# Substitutions in an antibody Fv modelled against an Asp23/Gls24 family protein

Target, an Asp23/Gls24 family envelope stress response protein from Lachnospiraceae (possibly a single domain of it): MDTIKIANEVVAVIAALAAMEVDGVKSMAGNITNEMIQKLSKKSLSKGVRVDVNEGRVSVVLMLNIDYNASIPKVSENVQNRVKNAIESMTDLCVLEVVVKVAGVSVA

Starting Fv: VH: QVQLVQSGAEVKKPGSSVKVSCKASGGSSNIDNISWVRQAPGQGLEWMGWINTILDATNYAQKFQGRVIITADESSNTAYMELNSLKSEDTAVYYCAKGMREELGLLERLFGLVLDIWGQGTMVTVSS VL: DIVLTQTPLSLPVSLGDQASISCRSSQSLLGSDGNSDLHWYLQKPGQSPKLLIYKVSNRASGVPDRFSGSGSGTDFTLKISRVEAEDLGVYFCSQYKTLSGPTFGAGTKLELK

This is the structural model for those sequences.
Amino acid sequence: MDTIKIANEVVAVIAALAAMEVDGVKSMAGNITNEMIQKLSKKSLSKGVRVDVNEGRVSVVLMLNIDYNASIPKVSENVQNRVKNAIESMTDLCVLEVVVKVAGVSVA
Amino acid sequence: QVQLVQSGAEVKKPGSSVKVSCKASGGSSNIDNISWVRQAPGQGLEWMGWINTILDATNYAQKFQGRVIITADESSNTAYMELNSLKSEDTAVYYCAKGMREELGLLERLFGLVLDIWGQGTMVTVSS
Amino acid sequence: DIVLTQTPLSLPVSLGDQASISCRSSQSLLGSDGNSDLHWYLQKPGQSPKLLIYKVSNRASGVPDRFSGSGSGTDFTLKISRVEAEDLGVYFCSQYKTLSGPTFGAGTKLELK
Repeated sequence: MDTIKIANEVVAVIAALAAMEVDGVKSMAGNITNEMIQKLSKKSLSKGVRVDVNEGRVSVVLMLNIDYNASIPKVSENVQNRVKNAIESMTDLCVLEVVVKVAGVSVA
Repeated sequence: QVQLVQSGAEVKKPGSSVKVSCKASGGSSNIDNISWVRQAPGQGLEWMGWINTILDATNYAQKFQGRVIITADESSNTAYMELNSLKSEDTAVYYCAKGMREELGLLERLFGLVLDIWGQGTMVTVSS
Repeated sequence: DIVLTQTPLSLPVSLGDQASISCRSSQSLLGSDGNSDLHWYLQKPGQSPKLLIYKVSNRASGVPDRFSGSGSGTDFTLKISRVEAEDLGVYFCSQYKTLSGPTFGAGTKLELK
């Protein structure tokens, strides 16, 4: 199985987009929302995500805003699963951990 | 409708290089993701590589690493594939292709994971 | 690399026949969204490939409903309920699961008996 050399920012973009597809996630920290996706930029898409890639292994930290009606533990688990699955499905990288930090809870 | 229009057929000698162009036209499309796929006579399809101008990224199939260069000029809405050190085995039709932009999730759209629009193909013949 | 094996490689038919083409993947094509990343193309003589079916069962724009796709994971099928002359050509399955790039089956030539 060949290892692809992928810039950390590309992995961060995969993580961000995967996280935003999970029910209960309002936005990434740094004001990236679904409405802003149509103006796709590598810099804006990776805000709120930190990625460390070492020898084909990945650690991800996400800063998220969660809908006020959502269960934070349930949304966090769903994000962890979705992000891990997206990265490992699209790349040959192995995800060691996905850390979800809740930056805020949106009322409206 | 978006169309991809490629440069014309070329005949090349072994050891030389070829550069094929692929211009997006029609509609208001920008070049955002373009793959290059070739097909030797009577053979199947072989992906060569990809460029994504949104991500400022390229990726090449291992078989072509070191021989292929894929670039884009956003101002002319044109992508290019250059293949160096040509051999007779490189005789093929070369296609550019662009990802589907609708009815897909965010990742599929950004990375062009469903090739929808194909150029007409450029025949490159390598003979001595 | 993910290998796609198509059967049959040649499929002689009469117009009006039902046709069925199989594609088998060496690895699961199940993506992160629960759908499989398997697509079907038709290439007519002298033409570039044309997308017919994406993500197993979704018909591309302008594709008649006599074309249908099914399957999951590693085993996939394309069916044509009533073959018409315009359907003749070579059918390829393709996957594009990873950023390593797509791979393609060897093709199935649908041709008249």

Binder residues carry the prefix HC (heavy chain) or LC (light chain), and unprefixed residues belong to the target. Numbering is sequential along each chain. All structures and changes in binding described here were predicted; none was measured.

The site was a largely hydrophobic, helical surface. CDR-H3 covered V10, I14, L17, I37 and M90, and hydrogen-bonded to E21. CDR-H2 met V13 and the loop residues L40 and K42, while the light chain touched N85, A86 and M90. Each mutant was compared with its parent, the best design up to that point.

## 1. LC S32->E

LC S32->E left predicted binding about the same. In CDR-L1, the serine had packed on N85 and A86, whereas the glutamate kept only N85 and formed no salt bridge. The position appeared to tolerate a charge without benefiting from it. The parent was retained.

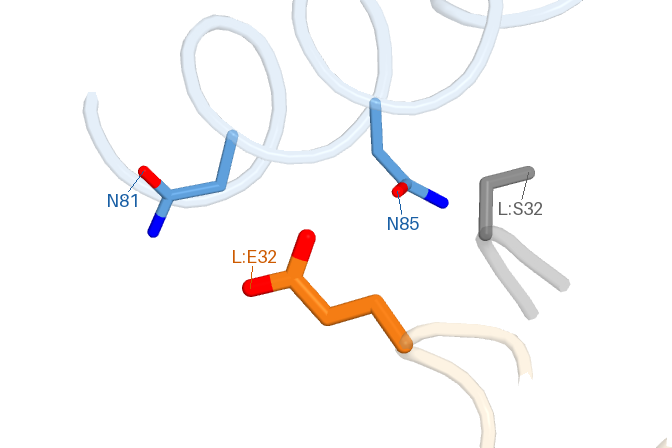
LC S32->E near target N81 and N85, with the old binder laid onto the new pose, the old side chain gray, the new one orange and target residues blue. Here and below, any dashes link polar atoms that lie close in one sampled model; the text follows the consensus of the predictions, so the two can differ.

## 2. HC L107->Q and HC F111->L

With HC L107->Q and HC F111->L, the Fv was far less likely to bind, by the model. In the parent's CDR-H3, the leucine had covered I14, L17 and M90, and the phenylalanine V10, I14 and M90. The mutant could not be placed reliably and was dropped. A polar amide on this nonpolar patch, the loss of the ring, or both could have been responsible.

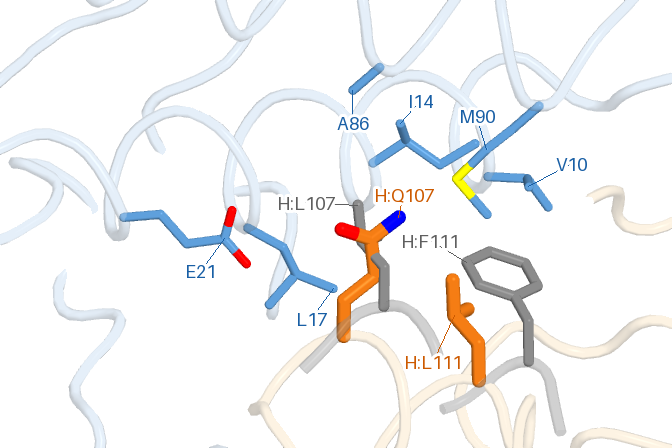
HC L107->Q and HC F111->L with target V10, I14, L17 and M90.

## 3. HC L55->S and HC N59->K

The CDR-H2 pair HC L55->S and HC N59->K was predicted to weaken binding greatly. The leucine had packed on V13 and made a backbone hydrogen bond to K42, while the asparagine only grazed I4. No dependable pose emerged, and the pair was discarded. Lost cover over V13 was a plausible cause, although the added lysine could not be excluded.

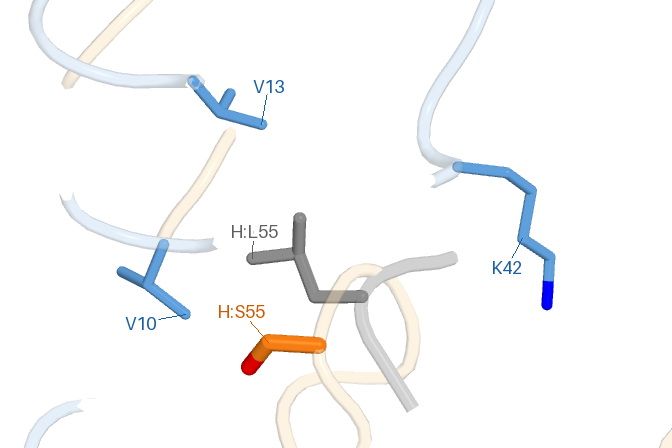
HC L55->S with target V10, V13 and K42.

## 4. HC F111->I and LC K97->T

Computed binding went down sharply with HC F111->I and LC K97->T. The model found no convincing arrangement, so the parent stood. Isoleucine is hydrophobic but may be too short to span V10, I14 and M90 as the ring had. The CDR-L3 lysine had only brushed S89 and M90, but its share of the loss was not isolated.

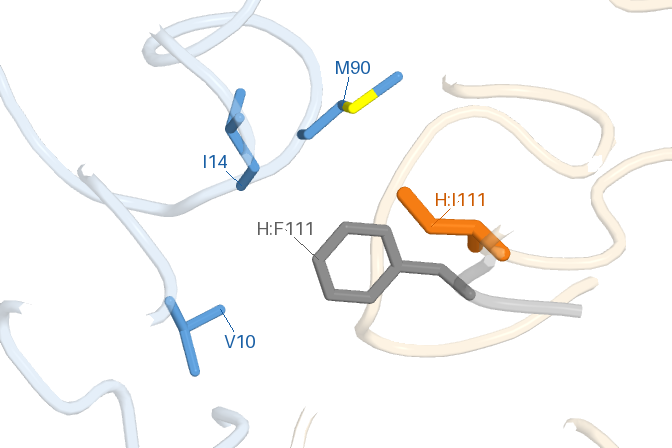
HC F111->I with target V10, I14 and M90.

## 5. LC G31->N

LC G31->N made no clear difference to predicted binding. Like the glycine, the asparagine in CDR-L1 made only glancing contact with S89, and neighbouring LC S32 lost its packing on A86. There seemed to be room for a side chain but little for it to grip. The glycine was kept.

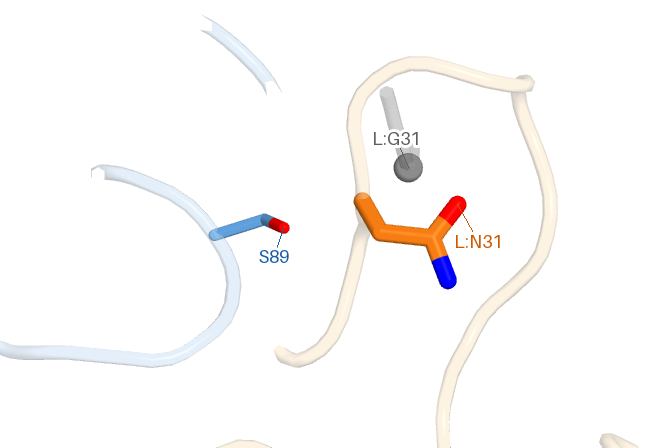
LC G31->N beside target S89.

## 6. HC F111->M and LC S32->A

Together, HC F111->M and LC S32->A were predicted to diminish binding. The methionine held M90 but gave up V10 and I14, and the alanine kept N85 but not A86. HC L106 also lost L17, and LC L99 stopped packing on M90.

New contacts, from HC L55 to V10, HC D56 to K42 and HC L113 to M90, did not make up the difference, and the mutant was set aside. Since LC S32->E had shed A86 without penalty, the missing ring was the likelier cause.

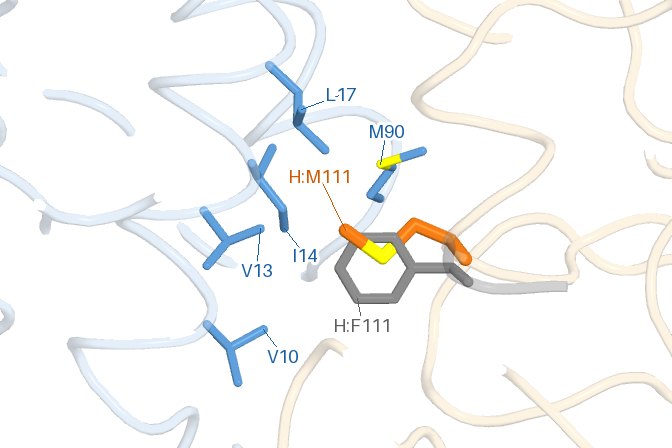
HC F111->M with target V10, I14 and M90.

## 7. LC S100->R

LC S100->R was predicted to strengthen binding. The CDR-L3 serine had scarcely reached I4. The arginine packed on that residue, hydrogen-bonded to the backbone of D2 and formed a salt bridge with D92. Its length and positive charge probably let it engage an acidic region beyond the reach of serine. This mutant became the parent.

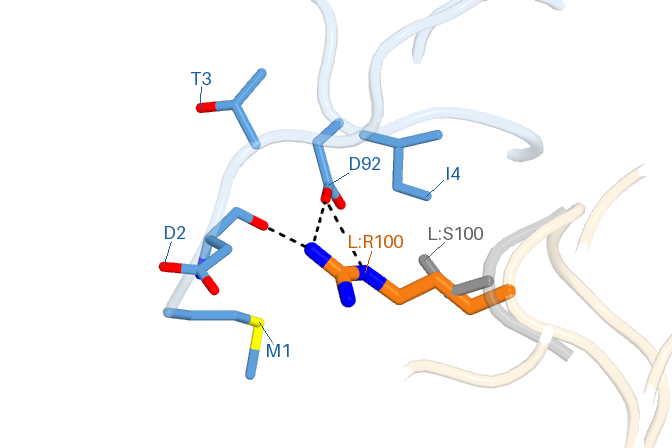
LC S100->R with target D2, I4 and D92.

## 8. HC L110->I

Computed binding went up with HC L110->I. In the current parent, this CDR-H3 leucine had packed on L17 and L45; the isoleucine kept only L17. HC F111 gained V13, while LC R100 lost its hydrogen bond to D2. The β-branched side chain may have seated the loop better, but the contacts did not clearly explain the gain. The substitution was carried forward.

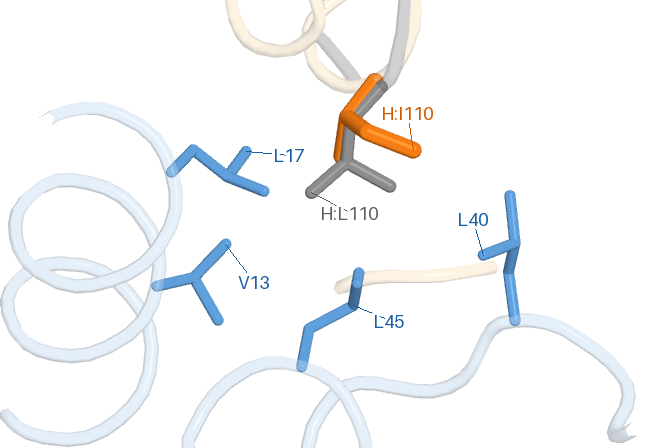
HC L110->I with target V13, L17, L40 and L45.

## 9. LC S32->T

With LC S32->T, the Fv was about as likely to bind as before, by the model. Threonine, like glutamate earlier, kept N85 and lost A86, again suggesting that the A86 contact contributed little. The parent was unchanged.

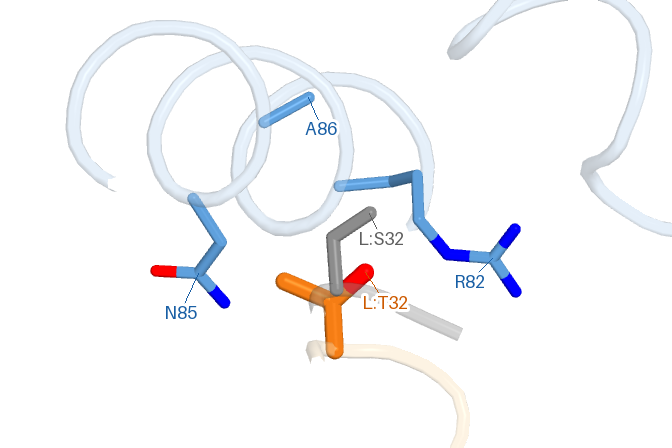
LC S32->T with target R82, N85 and A86.

## 10. HC L106->F

Predicted binding held steady with HC L106->F. The CDR-H3 leucine had packed on L17 and made a backbone hydrogen bond to E21. Phenylalanine preserved both and also lay against M20, E21, N34 and I37. The broader contact brought no evident advantage, perhaps because this surface was partly polar, and the leucine stayed.

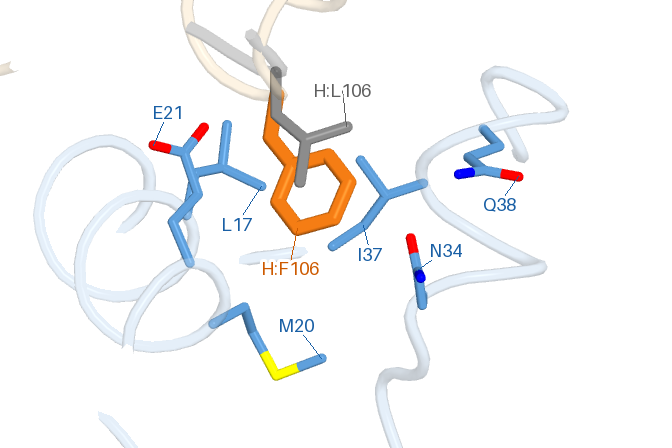
HC L106->F with target L17, M20, E21, N34 and I37.

## 11. LC L99->P

LC L99->P was predicted to weaken binding severely. The CDR-L3 leucine had packed on M90 and shared a backbone-to-backbone hydrogen bond with it, whereas the proline hardly met M90. Proline lacks an amide hydrogen and restricts the backbone, either of which could have disrupted this pairing.

The pose shifted: LC T98 traded its packing on M90 for a backbone hydrogen bond, HC L113 reached M90, HC F111 lost V13, and LC S32 lost A86. The mutant was not kept.

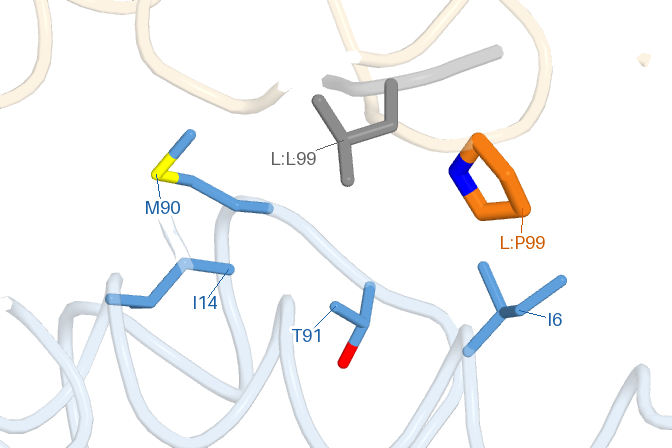
LC L99->P with target I14, M90 and T91.

## 12. HC L106->Y

HC L106->Y neither raised nor lowered computed binding appreciably. Like phenylalanine, tyrosine retained the leucine's L17 contact and backbone bond to E21, and added packing on M20, E21, N34 and I37. Its hydroxyl gained no hydrogen bond. Extra bulk here appeared to be tolerated but unrewarded, and the parent remained.

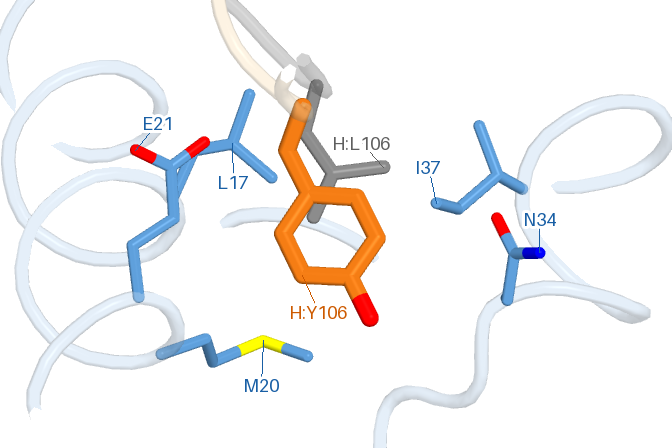
HC L106->Y with target L17, M20, E21, N34 and I37.

## 13. HC L107->I and LC Y96->W

The combination of HC L107->I and LC Y96->W was predicted to boost binding. The isoleucine kept L17 and M90 and exchanged I14 for A18, remaining on nonpolar surface. In CDR-L3, neither the tyrosine nor the tryptophan touched the target consistently, so any effect there was presumably indirect. Neither substitution was tested alone, and both passed into the new parent.

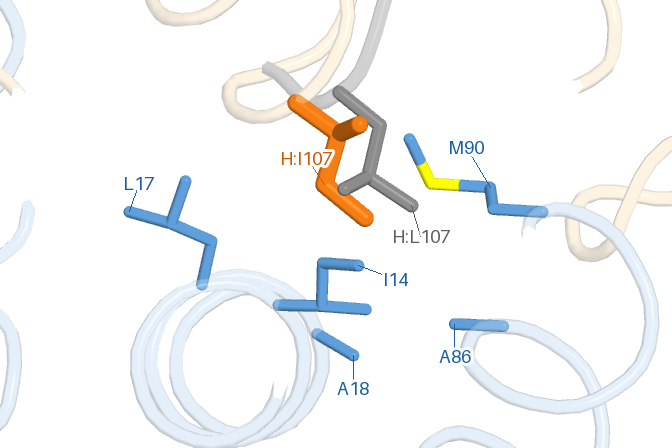
HC L107->I with target I14, L17, A18 and M90.

## 14. HC G105->L

HC G105->L made the Fv less likely to bind, by the model. The CDR-H3 glycine had only skimmed E21, whereas the leucine packed on it, and HC L55 regained a backbone hydrogen bond to K42. These added contacts did not explain the decline. A nonpolar group beside a carboxylate may have been costly, or the loop may have needed the flexibility of glycine, which was retained.

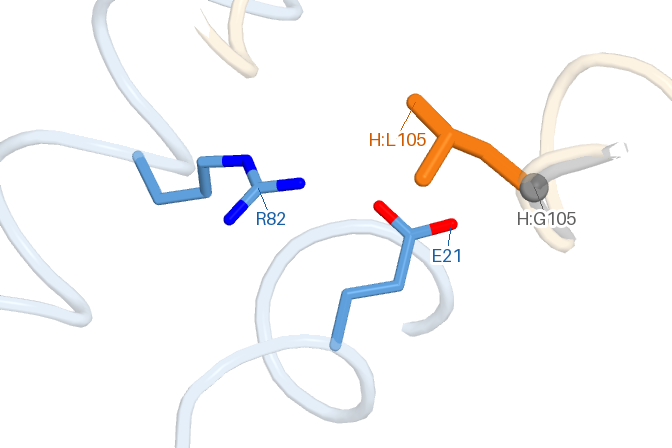
HC G105->L with target E21 and R82.

## 15. HC F111->H

Computed binding went down steeply with HC F111->H. The phenylalanine had by then spanned V10, I14, L17 and M90, and the mutant yielded no trustworthy pose. Histidine is aromatic but smaller and more polar, which probably suited this hydrophobic patch poorly. This single substitution supported the role inferred for phenylalanine from the double mutants, and it was not adopted.

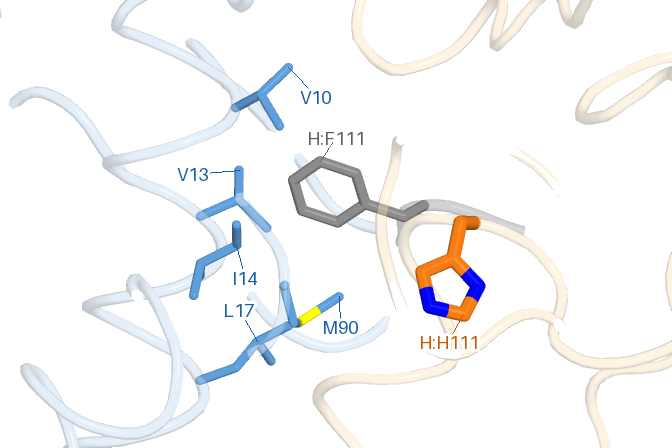
HC F111->H with target V10, I14, L17 and M90.

## 16. LC T98->S

LC T98->S had little effect on predicted binding. Both residues packed on M90 from CDR-L3, so the threonine's methyl group appeared dispensable. The parent was kept.

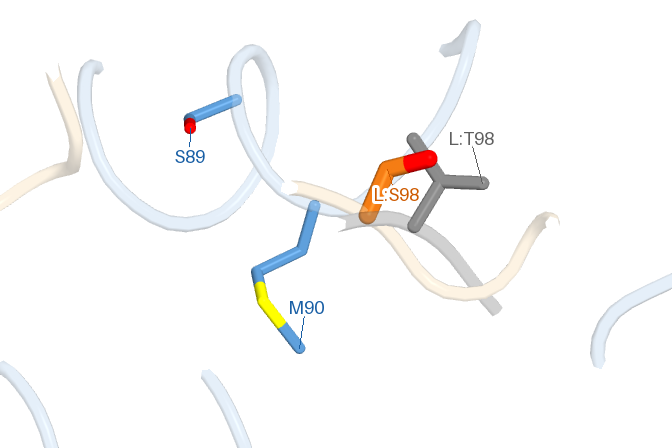
LC T98->S with target S89 and M90.

## 17. HC S29->A

Computed binding was essentially unaltered by HC S29->A. Neither side chain made lasting contact with the target from CDR-H1, consistent with a position outside the interface. The serine was left in place.

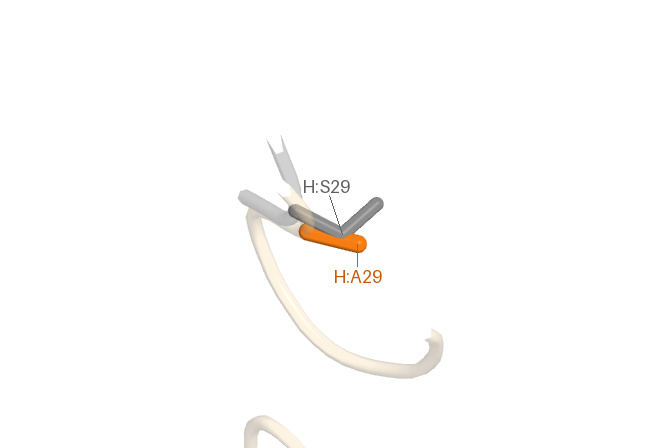
HC S29->A, with no target residue close enough to be drawn.

## The resulting design

The best design was mutant 13, which carried LC S100->R, HC L110->I, HC L107->I and LC Y96->W. By the model, it was far more likely to bind than the starting Fv, and its interface was predicted with confidence.

Final Fv: VH: QVQLVQSGAEVKKPGSSVKVSCKASGGSSNIDNISWVRQAPGQGLEWMGWINTILDATNYAQKFQGRVIITADESSNTAYMELNSLKSEDTAVYYCAKGMREELGLIERIFGLVLDIWGQGTMVTVSS VL: DIVLTQTPLSLPVSLGDQASISCRSSQSLLGSDGNSDLHWYLQKPGQSPKLLIYKVSNRASGVPDRFSGSGSGTDFTLKISRVEAEDLGVYFCSQWKTLRGPTFGAGTKLELK

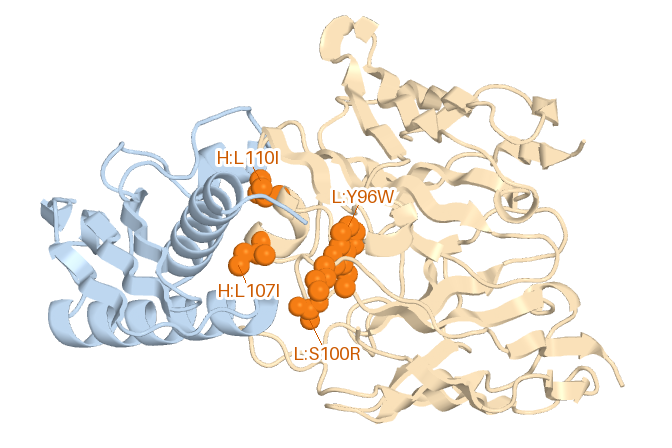
The final complex, with the target pale blue, the binder pale orange and side chains that differ from the start as orange spheres.

## What the target wants from a binder

The predictions favored hydrophobic CDR-H3 side chains over the target's helices. HC F111 covered V10, I14, L17 and M90, and every mutant replacing it fared worse, pointing to a large, nonpolar ring. Isoleucine was preferred at HC 110, against L17 and I37. It also suited HC 107, against L17, A18 and M90, although that gain came jointly with LC W96. HC 106 accepted leucine or an aromatic residue, each keeping the backbone bond to E21.

Around this core, the model favored LC L99 paired with the backbone of M90 and a long, positive side chain at LC 100 for D92. HC L55 on V13 appeared worth preserving, on the evidence of a double mutant. The final pose also included a salt bridge from framework HC E74 to K42, with HC R101 on L40 and HC R109 on Q38, none of them probed by substitution.

The predictions argued against smaller or polar residues at HC 111, proline at LC 99 and leucine in place of HC G105. Single substitutions at LC 31, LC 32, LC 98 and HC 29 offered no clear benefit, and more contact did not by itself mean stronger predicted binding.